Reshaping a nanobody against a Sphingomonas DUF3168 protein

The surface this nanobody covers is a stretch of helix, where small hydrophobic side chains sit among charged ones, together with a neighbouring spot where another helix gives way to a loop. It belongs to a DUF3168 domain-containing protein from Sphingomonas, and the sequence here may be just one domain of it. Nothing has been tested at the bench: the structures and all effects on binding are computed.

The target: MSFETALQEAVLVALREVPGTNGVFLERPARASVPYLVLAEMLSADWGAKGIAGREVRLSVRVHDAGESWTRTAALQGEVARALEALPRTIGGWSVGTVMLVRARTARGAGGQWVGTVEFRIRAMEA

The starting nanobody, 113 residues long: DVQLQASGGGSVQAGGSLRLSCVASQNIADILAIGWYRQVPGSQRERVALIAFDKIKYAGSVEGRFTISRDNAKNSIYLQMNNLKPEDSAVYYCRANNAYEYWGQGTQVTVSS

Predicted starting complex, target first:
């Protein structure tokens, strides 16, 4: 199992334990009640020093919500960030050294919708 | 395609104990998050006890009274419920959360005053 496959599984498990959502998806669902989460992107690249096998993954999670206030959207973004920060430091036989929040952004979408984005950088080295 | 079979529910008086069991069709040692949820009619399921990434978590309302455990040799998880209260009455479901999530069929717990 690749690091990226093991990481995706761990991330999905962690996100499904965030309370108060109507589901976690790999792409925006045709039908789902807000709020829900989408694991939107996972971008992987080689990382590390000479002689050390490492991977860097940039991932983003979207919170899809609606209503007059962004408060619930922002609270869920916080819960998502905490869930990712609590991931185990050994995933798929890789030692995870960095789990870093890069950006959190909340934007108003069409039709009274809210979209909260949480972006992480995760760096790991093969054990 | 994990199949989960929940059992051990029943009726007890307040202060009593029950032990719930959930047997999985696959090796539970490979399941990243597994635990117990409960639901009363008209409400959403709430998490009661969870083993995730080898850490145990409990809902505040049951901490100190309920104990989750697993037996990998029997592909089973258990919920020991002590000092039961009427508000613990619900259908209890076990759940496995991995690449996909799977639910047991539920077992009814009824606690009378």
């Amino acid at each position: 199992m690749s690091f990226e496959t093991a990481l995706q599984e761990a991330v999905l498990v962690a996100l499904r334990e965030v309370p108060g959502t109507n589901g976690v998806f790999l792409e925006r669902p045709a039908r789902a009640s807000v709020p829900y989460l989408v694991l939107a992107e996972m971008l992987s690249a080689d990382w590390g020093a000479k002689g050390i096998a490492g991977r860097e993954v940039r991932l983003s999670v979207r919170v899809h919500d609606a209503g007059e206030s962004w408060t619930r959207t922002a609270a869920l973004q916080g819960e998502v960030a905490r869930a990712l920060e609590a991931l185990p430091r050994t995933i798929g036989g890789w030692s995870v050294g960095t789990v870093m929040l890069v950006r959190a952004r909340t934007a108003r979408g069409a039709g009274g919708q809210w979209v909260g984005t949480v972006e992480f950088r995760i760096r790991a080295m093969e054990a | 395609d994990v199949q989960l079979q929940a059992s051990g529910g029943g009726s007890v008086q307040a202060g009593g104990s029950l032990r719930l069991s959930c047997v999985a069709s696959q090796n539970i040692a490979d399941i990243l998050a597994i635990g117990w949820y409960r639901q009363v009619p008209g409400s959403q399921r709430e998490r009661v006890a969870l083993i995730a990434f080898d850490k145990i978590k409990y809902a505040g309302s049951v901490e100190g009274r309920f104990t989750i455990s697993r037996d990998n040799a029997k592909n089973s998880i258990y919920l020991q419920m002590n000092n039961l209260k009427p508000e613990d009455s619900a259908v209890y479901y076990c759940r496995a959360n991995n690449a996909y999530e799977y639910w047991g069929q539920g077992t009814q717990v009824t606690v009378s005053s």

Positions are counted straight along each chain, with no antibody numbering scheme. On the target, the helix presents E9, A10, V13, A14, R16 and E17, and the nearby loop holds L87 and P88. The binder meets them with its three binding loops, CDR1, CDR2 and CDR3, and with Y37 and R47 of its framework. Each step makes one replacement in the working design, meaning the best so far, and is judged against it.

Step 1. F53N puts a small polar amide in CDR2, where the binder's phenylalanine lies against the target's A10, V13, A14 and P88. For binding to the target, the replacement is predicted to be very harmful. The model can no longer place the nanobody with confidence, so there are no new contacts to read. Asparagine probably offers too little nonpolar surface to cover this hydrophobic patch. F53 stays.

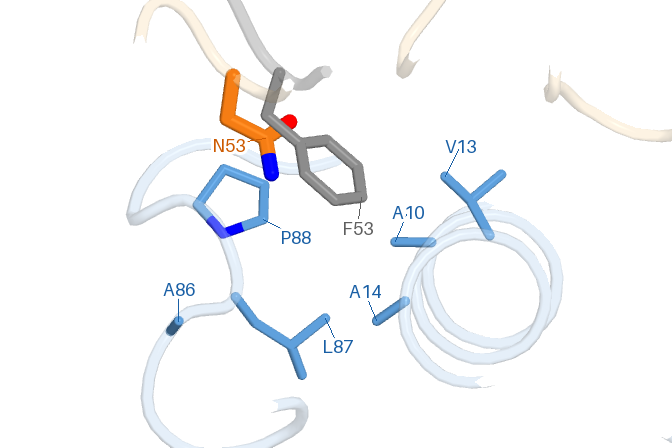
F53N beside the target's A10, V13, A14 and P88, with the old side chain in gray, the new one in orange and target residues in blue. Dashes in these pictures mark polar contacts in a single prediction; some don't hold up in repeat predictions, and the text doesn't count them.

Step 2. L32R brings a positive charge to CDR1, in place of a leucine that rests against the target's E9 and V13. Against the target, this makes for a much worse binder in the prediction, and no reliable binding arrangement emerges. Arginine could in principle pair with E9, but it may be a poor substitute for a compact hydrophobic group next to V13.

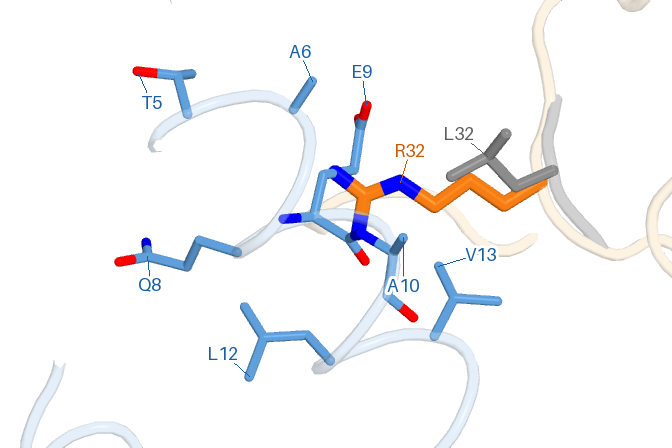
L32R laid onto the earlier design's pose, near the target's E9, A10 and V13.

Step 3. A99D adds an acid to CDR3, at an alanine whose backbone hydrogen-bonds to the target's E9 and R16. Swap it in and the nanobody ends up a far weaker binder, by the model's estimate. Its position on the target becomes uncertain. A plausible cause is that the new carboxylate lands near that of E9, and the like charges repel.

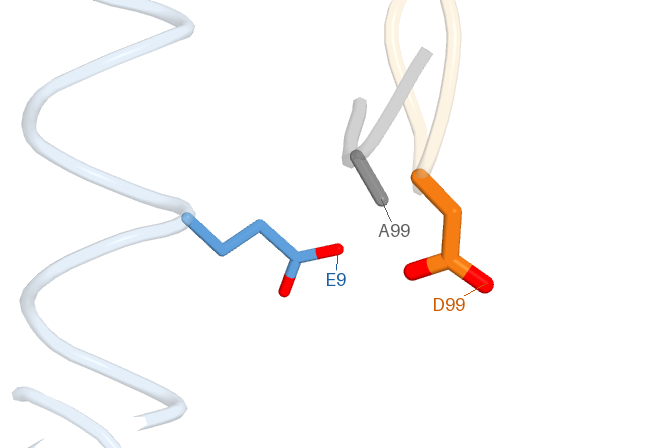
A99D laid onto the earlier design's pose, next to the target's E9.

Step 4. N97L trades a CDR3 amide for a hydrophobic group of similar size. The asparagine touches the target's V13 and R16, and hydrogen-bonds to R16, E17 and the backbone of V13. The computed effect on binding is severely harmful, leaving no trustworthy picture of the complex. Leucine's side chain can neither donate nor accept a hydrogen bond, so it would leave those polar partners unsatisfied.

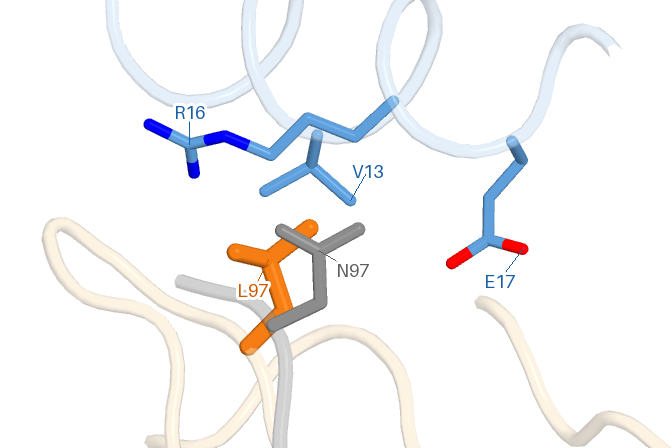
N97L laid onto the earlier design's pose, among the target's V13, R16 and E17.

Step 5. L32F offers an aromatic ring where the binder's leucine meets the target's E9 and V13. The replacement makes for a much worse predicted binder, and the model cannot settle on how it docks. Being hydrophobic is evidently not enough here, perhaps because a flat ring fits the helix less well than leucine's branched tip. The starting sequence is still the working design.

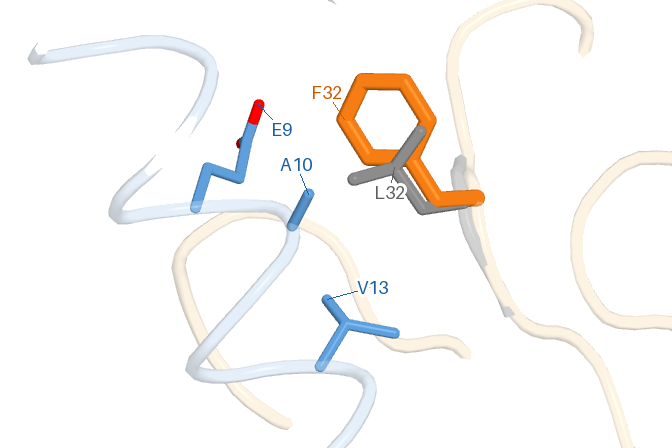
L32F laid onto the earlier design's pose, by the target's E9, A10 and V13.

Step 6. A52I enlarges a CDR2 alanine that has no consistent contact with the target. With isoleucine swapped in, the nanobody is expected to end up a stronger binder. The new side chain reaches the target's V13 and E17. Elsewhere, the binder's F53 now touches L87, and its A99 settles against E9. Isoleucine seems to fill unused space over the helix and help its neighbours seat themselves. A52I joins the working design.

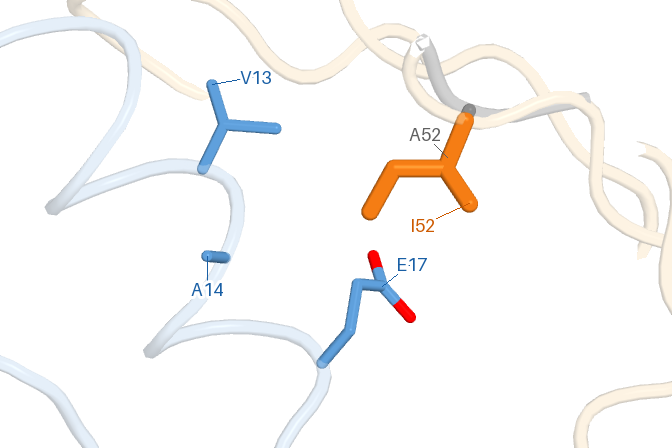
A52I facing the target's V13, A14 and E17.

Step 7. N98G removes a CDR3 side chain. In the working design, this asparagine hydrogen-bonds to the target's E9 and, through its backbone, to R16. For binding, the replacement is predicted to be beneficial. The bond to E9 goes, the backbone bond to R16 remains, and the binder's E101 regains a contact with R16 that it had at the start. Glycine allows backbone angles that other residues find costly, which may let the loop lie more comfortably. N98G is carried forward alongside A52I.

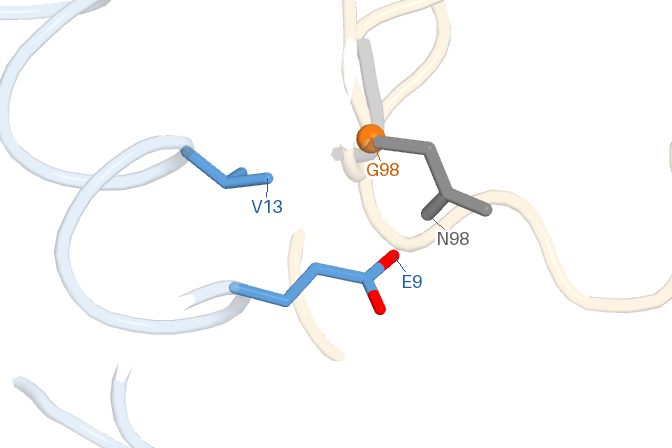
N98G near the target's E9 and V13.

Step 8. I52F puts a larger, aromatic group at the binder's position 52, where isoleucine now leans on the target's V13. This makes for a worse binder in the model. The ring touches V13, A14 and E17, but the binder's F53 loses its hold on A14 and L87. The likely lesson is that a side chain can gain contacts at its neighbour's expense: isoleucine fills the space, while phenylalanine crowds it.

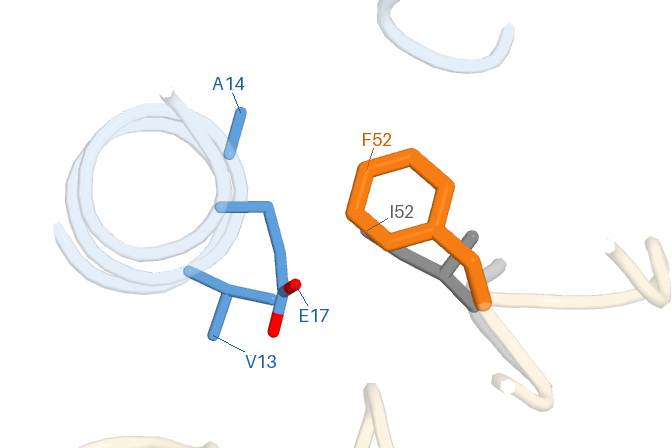
I52F beside the target's V13, A14 and E17.

Step 9. F53H substitutes a smaller, more polar ring for the CDR2 phenylalanine, which now spans the target's A10, V13, A14, L87 and P88. Swap in histidine and the result is a weaker predicted binder. Only the contact with P88 survives, and the binder's I52 comes away from V13. Histidine appears unable to bridge helix and loop as the larger, greasier ring does.

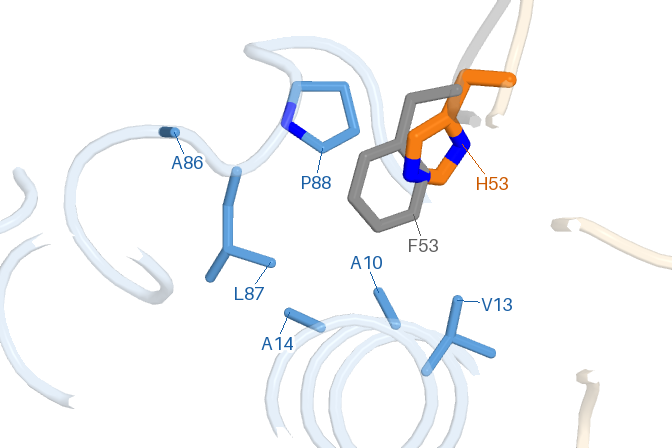
F53H with the target's A10, V13, A14, L87 and P88.

Step 10. L32W installs the largest aromatic side chain in CDR1, where leucine now contacts the target's E9, A10 and V13. The modelled effect on binding is harmful. Tryptophan keeps those partners and reaches P88 as well, so the contacts do not explain the decline. Leucine remains in place.

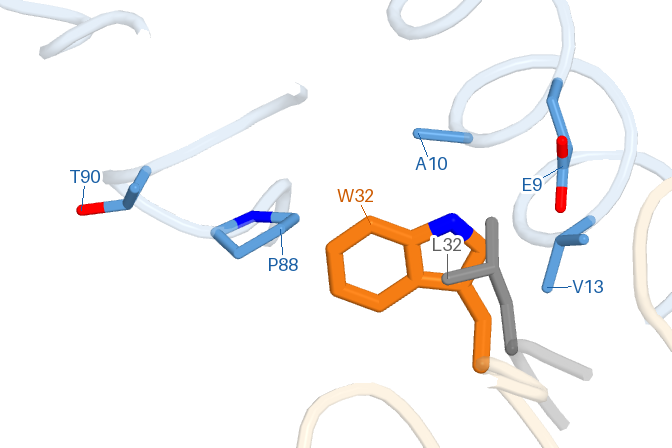
L32W near the target's E9, A10, V13 and P88.

Step 11. D30E lengthens an acidic CDR1 side chain that makes no lasting contact with the target. The replacement makes for an essentially unchanged binder in the prediction. Glutamate finds no steady partner either, and keeping the same charge away from the interface probably gives the target little to notice. The working design keeps D30.

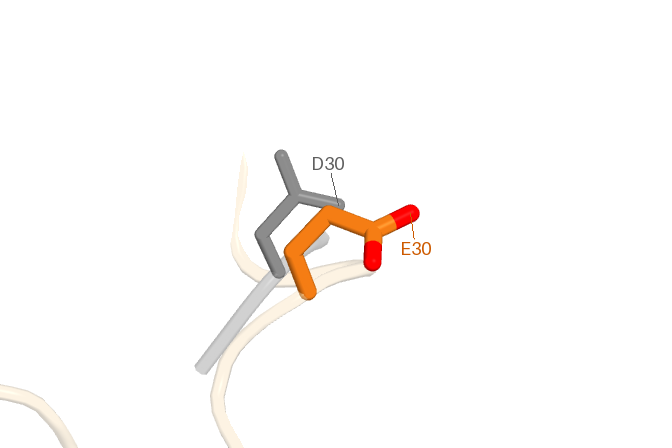
D30E, with no target residue close enough to be drawn.

Step 12. G98Q gives a long polar side chain to the CDR3 glycine, whose backbone hydrogen-bonds to the target's R16. With glutamine, the nanobody is computed to end up a weaker binder. The backbone bond persists and nothing new forms. As with the original asparagine, a side chain here may restrict the loop without offering enough in return.

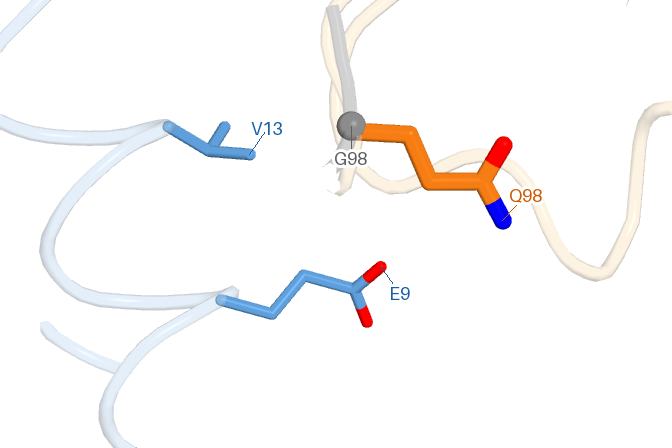
G98Q near the target's E9 and V13.

Step 13. R95F replaces a CDR3 arginine that forms a salt bridge with the target's E17 and a hydrogen bond to the backbone of R16. For binding, this is predicted to be very harmful. Phenylalanine makes no stable contact, and the nanobody shifts on the target. The binder's Y37 and L50 both lose E17, and its F53 loses L87. Removing the charge and adding a rigid ring seems to unsettle the whole cluster around E17.

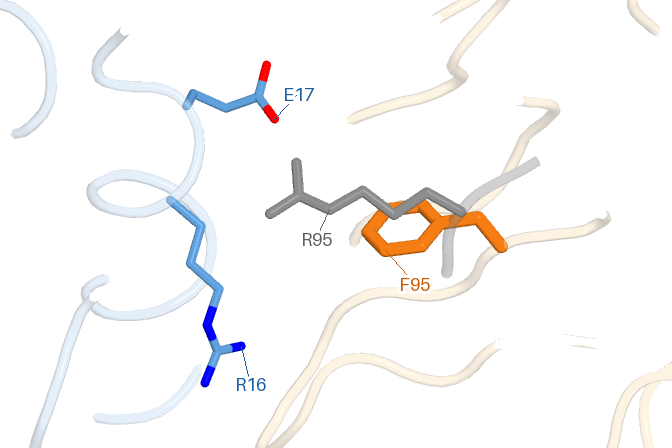
R95F beside the target's R16 and E17.

Step 14. F53V tries a small, branched hydrophobic residue in place of the binder's ring over the target's A10, V13, A14, L87 and P88. Against the target, it makes for a far worse modelled binder. Valine touches only P88, and the binder's I52 loses V13. It is suitably nonpolar, but probably too short to reach the helix.

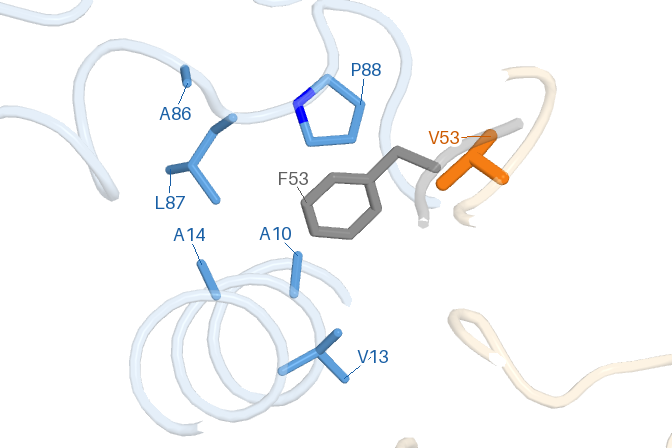
F53V with the target's A10, V13, A14, L87 and P88.

Step 15. F53I places a somewhat longer branched side chain where the binder's phenylalanine covers that same patch of helix and loop. Swap it in and the nanobody is predicted to end up much weaker. Again only the target's P88 stays in contact, and the binder's I52 leaves V13. Histidine costs less than valine or isoleucine despite similar contacts, which suggests that a flat ring matters here as well as hydrophobicity.

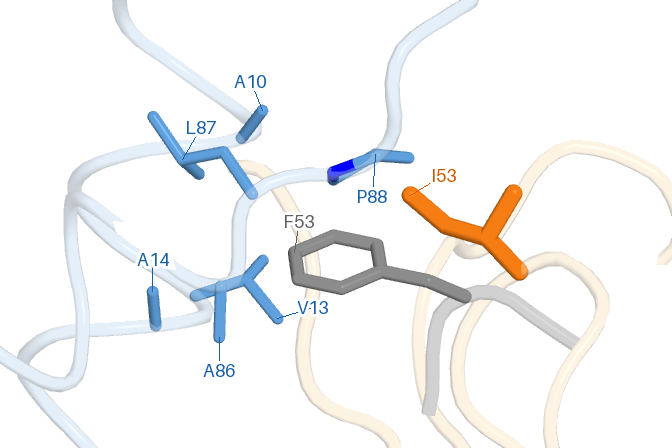
F53I with the target's A10, V13, A14, L87 and P88.

Step 16. N97P puts proline at the CDR3 asparagine that hydrogen-bonds to the target's R16, E17 and V13 backbone. The expected effect on binding is very harmful, and the model finds no dependable way to dock the variant. Like leucine, proline lacks the amide side chain for those bonds, and its ring may also distort the loop.

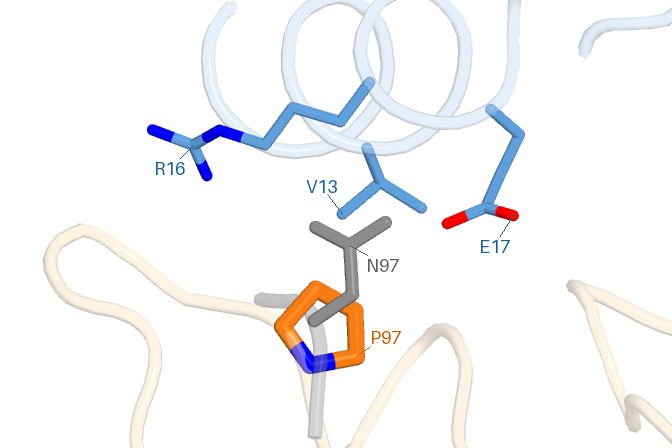
N97P laid onto the earlier design's pose, among the target's V13, R16 and E17.

Step 17. R95L substitutes an uncharged aliphatic residue for the binder's arginine, the partner of the target's E17 and R16 backbone. This makes for a worse binder in the prediction. Leucine only grazes E17. Both replacements tried here give up the salt bridge, but leucine costs less than phenylalanine, perhaps because it is easier to fit without moving the nanobody.

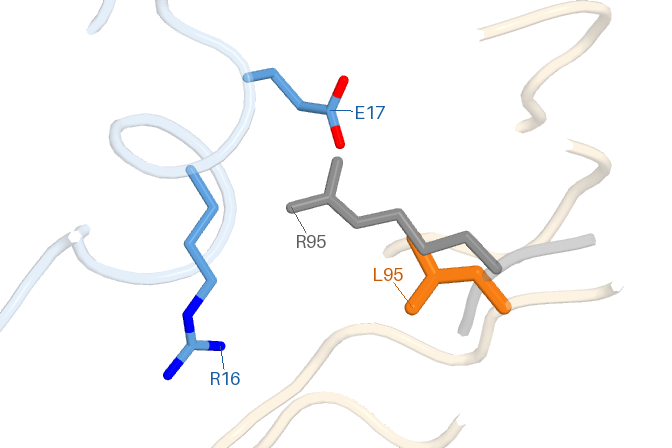
R95L beside the target's R16 and E17.

Step 18. G98V adds a branched side chain to the binder's glycine, which bonds to the target's R16 through its backbone. With valine swapped in, the nanobody ends up a far weaker binder by the model's reckoning. The backbone bond holds, but the binder's E101 parts from R16. Branching close to the backbone makes valine especially restrictive, which fits the idea that this position needs freedom to bend.

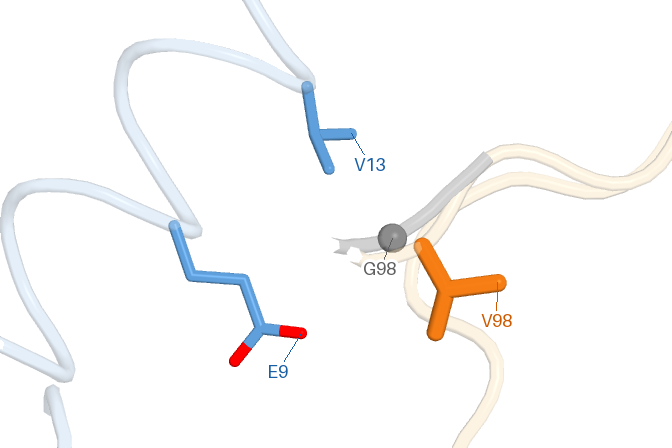
G98V near the target's E9 and V13.

Step 19. A33W greatly enlarges a CDR1 alanine that only brushes the target's V13. For binding, the replacement is predicted to be severely harmful, and no credible arrangement of the complex remains. A light contact need not mean spare room, and tryptophan probably collides with the helix or with the binder's own side chains.

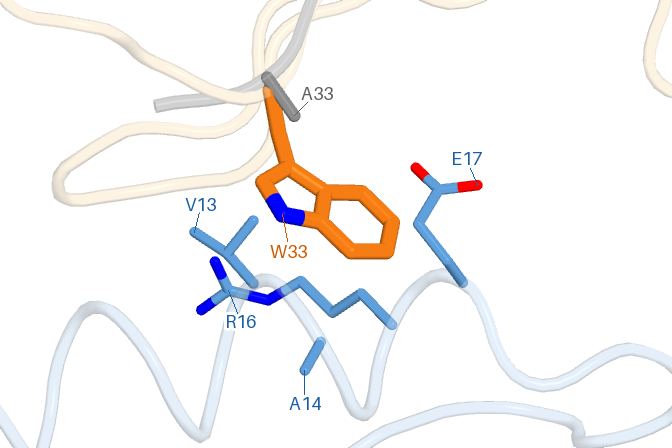
A33W laid onto the earlier design's pose, near the target's V13, A14, R16 and E17.

The best design overall is the working design from step 7, carrying A52I and N98G. It is predicted to bind far better than the starting nanobody, though confidence in its modelled interface is only moderate.

The final sequence: DVQLQASGGGSVQAGGSLRLSCVASQNIADILAIGWYRQVPGSQRERVALIIFDKIKYAGSVEGRFTISRDNAKNSIYLQMNNLKPEDSAVYYCRANGAYEYWGQGTQVTVSS

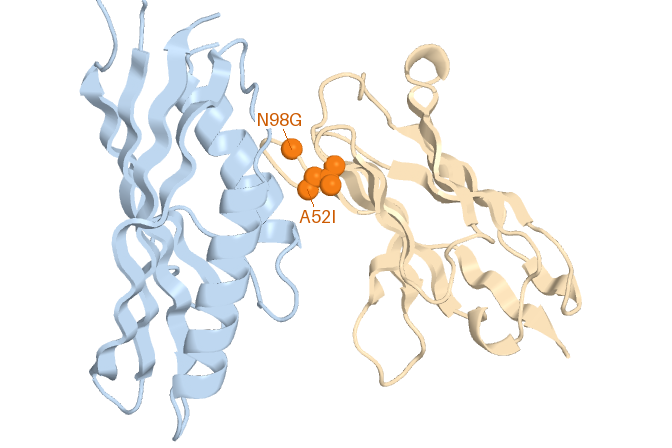
The whole final complex, with the target in pale blue, the binder in pale orange and the side chains that differ from the start as orange spheres.

The predictions favor a binder that covers the hydrophobic patch around the target's V13 with closely fitted side chains. That means phenylalanine at the binder's position 53 to span helix and loop, isoleucine at 52 beside it, leucine at 32, and a small residue such as alanine at 33. The larger groups tried at 32, 33 and 52 all fare worse, even when they touch more of the target, as do the smaller ones tried at 53.

For the target's charged residues, the predictions favor polar partners. The binder's R95 pairs with E17, alongside Y37, R47 and L50, which were never varied. Its N97 ties together R16, E17 and the V13 backbone. Glycine at 98 and alanine at 99 present the CDR3 backbone to R16 and E9. The changes to avoid are nonpolar residues at 95 or 97, a side chain at 98, and an acid at 99 next to the target's E9.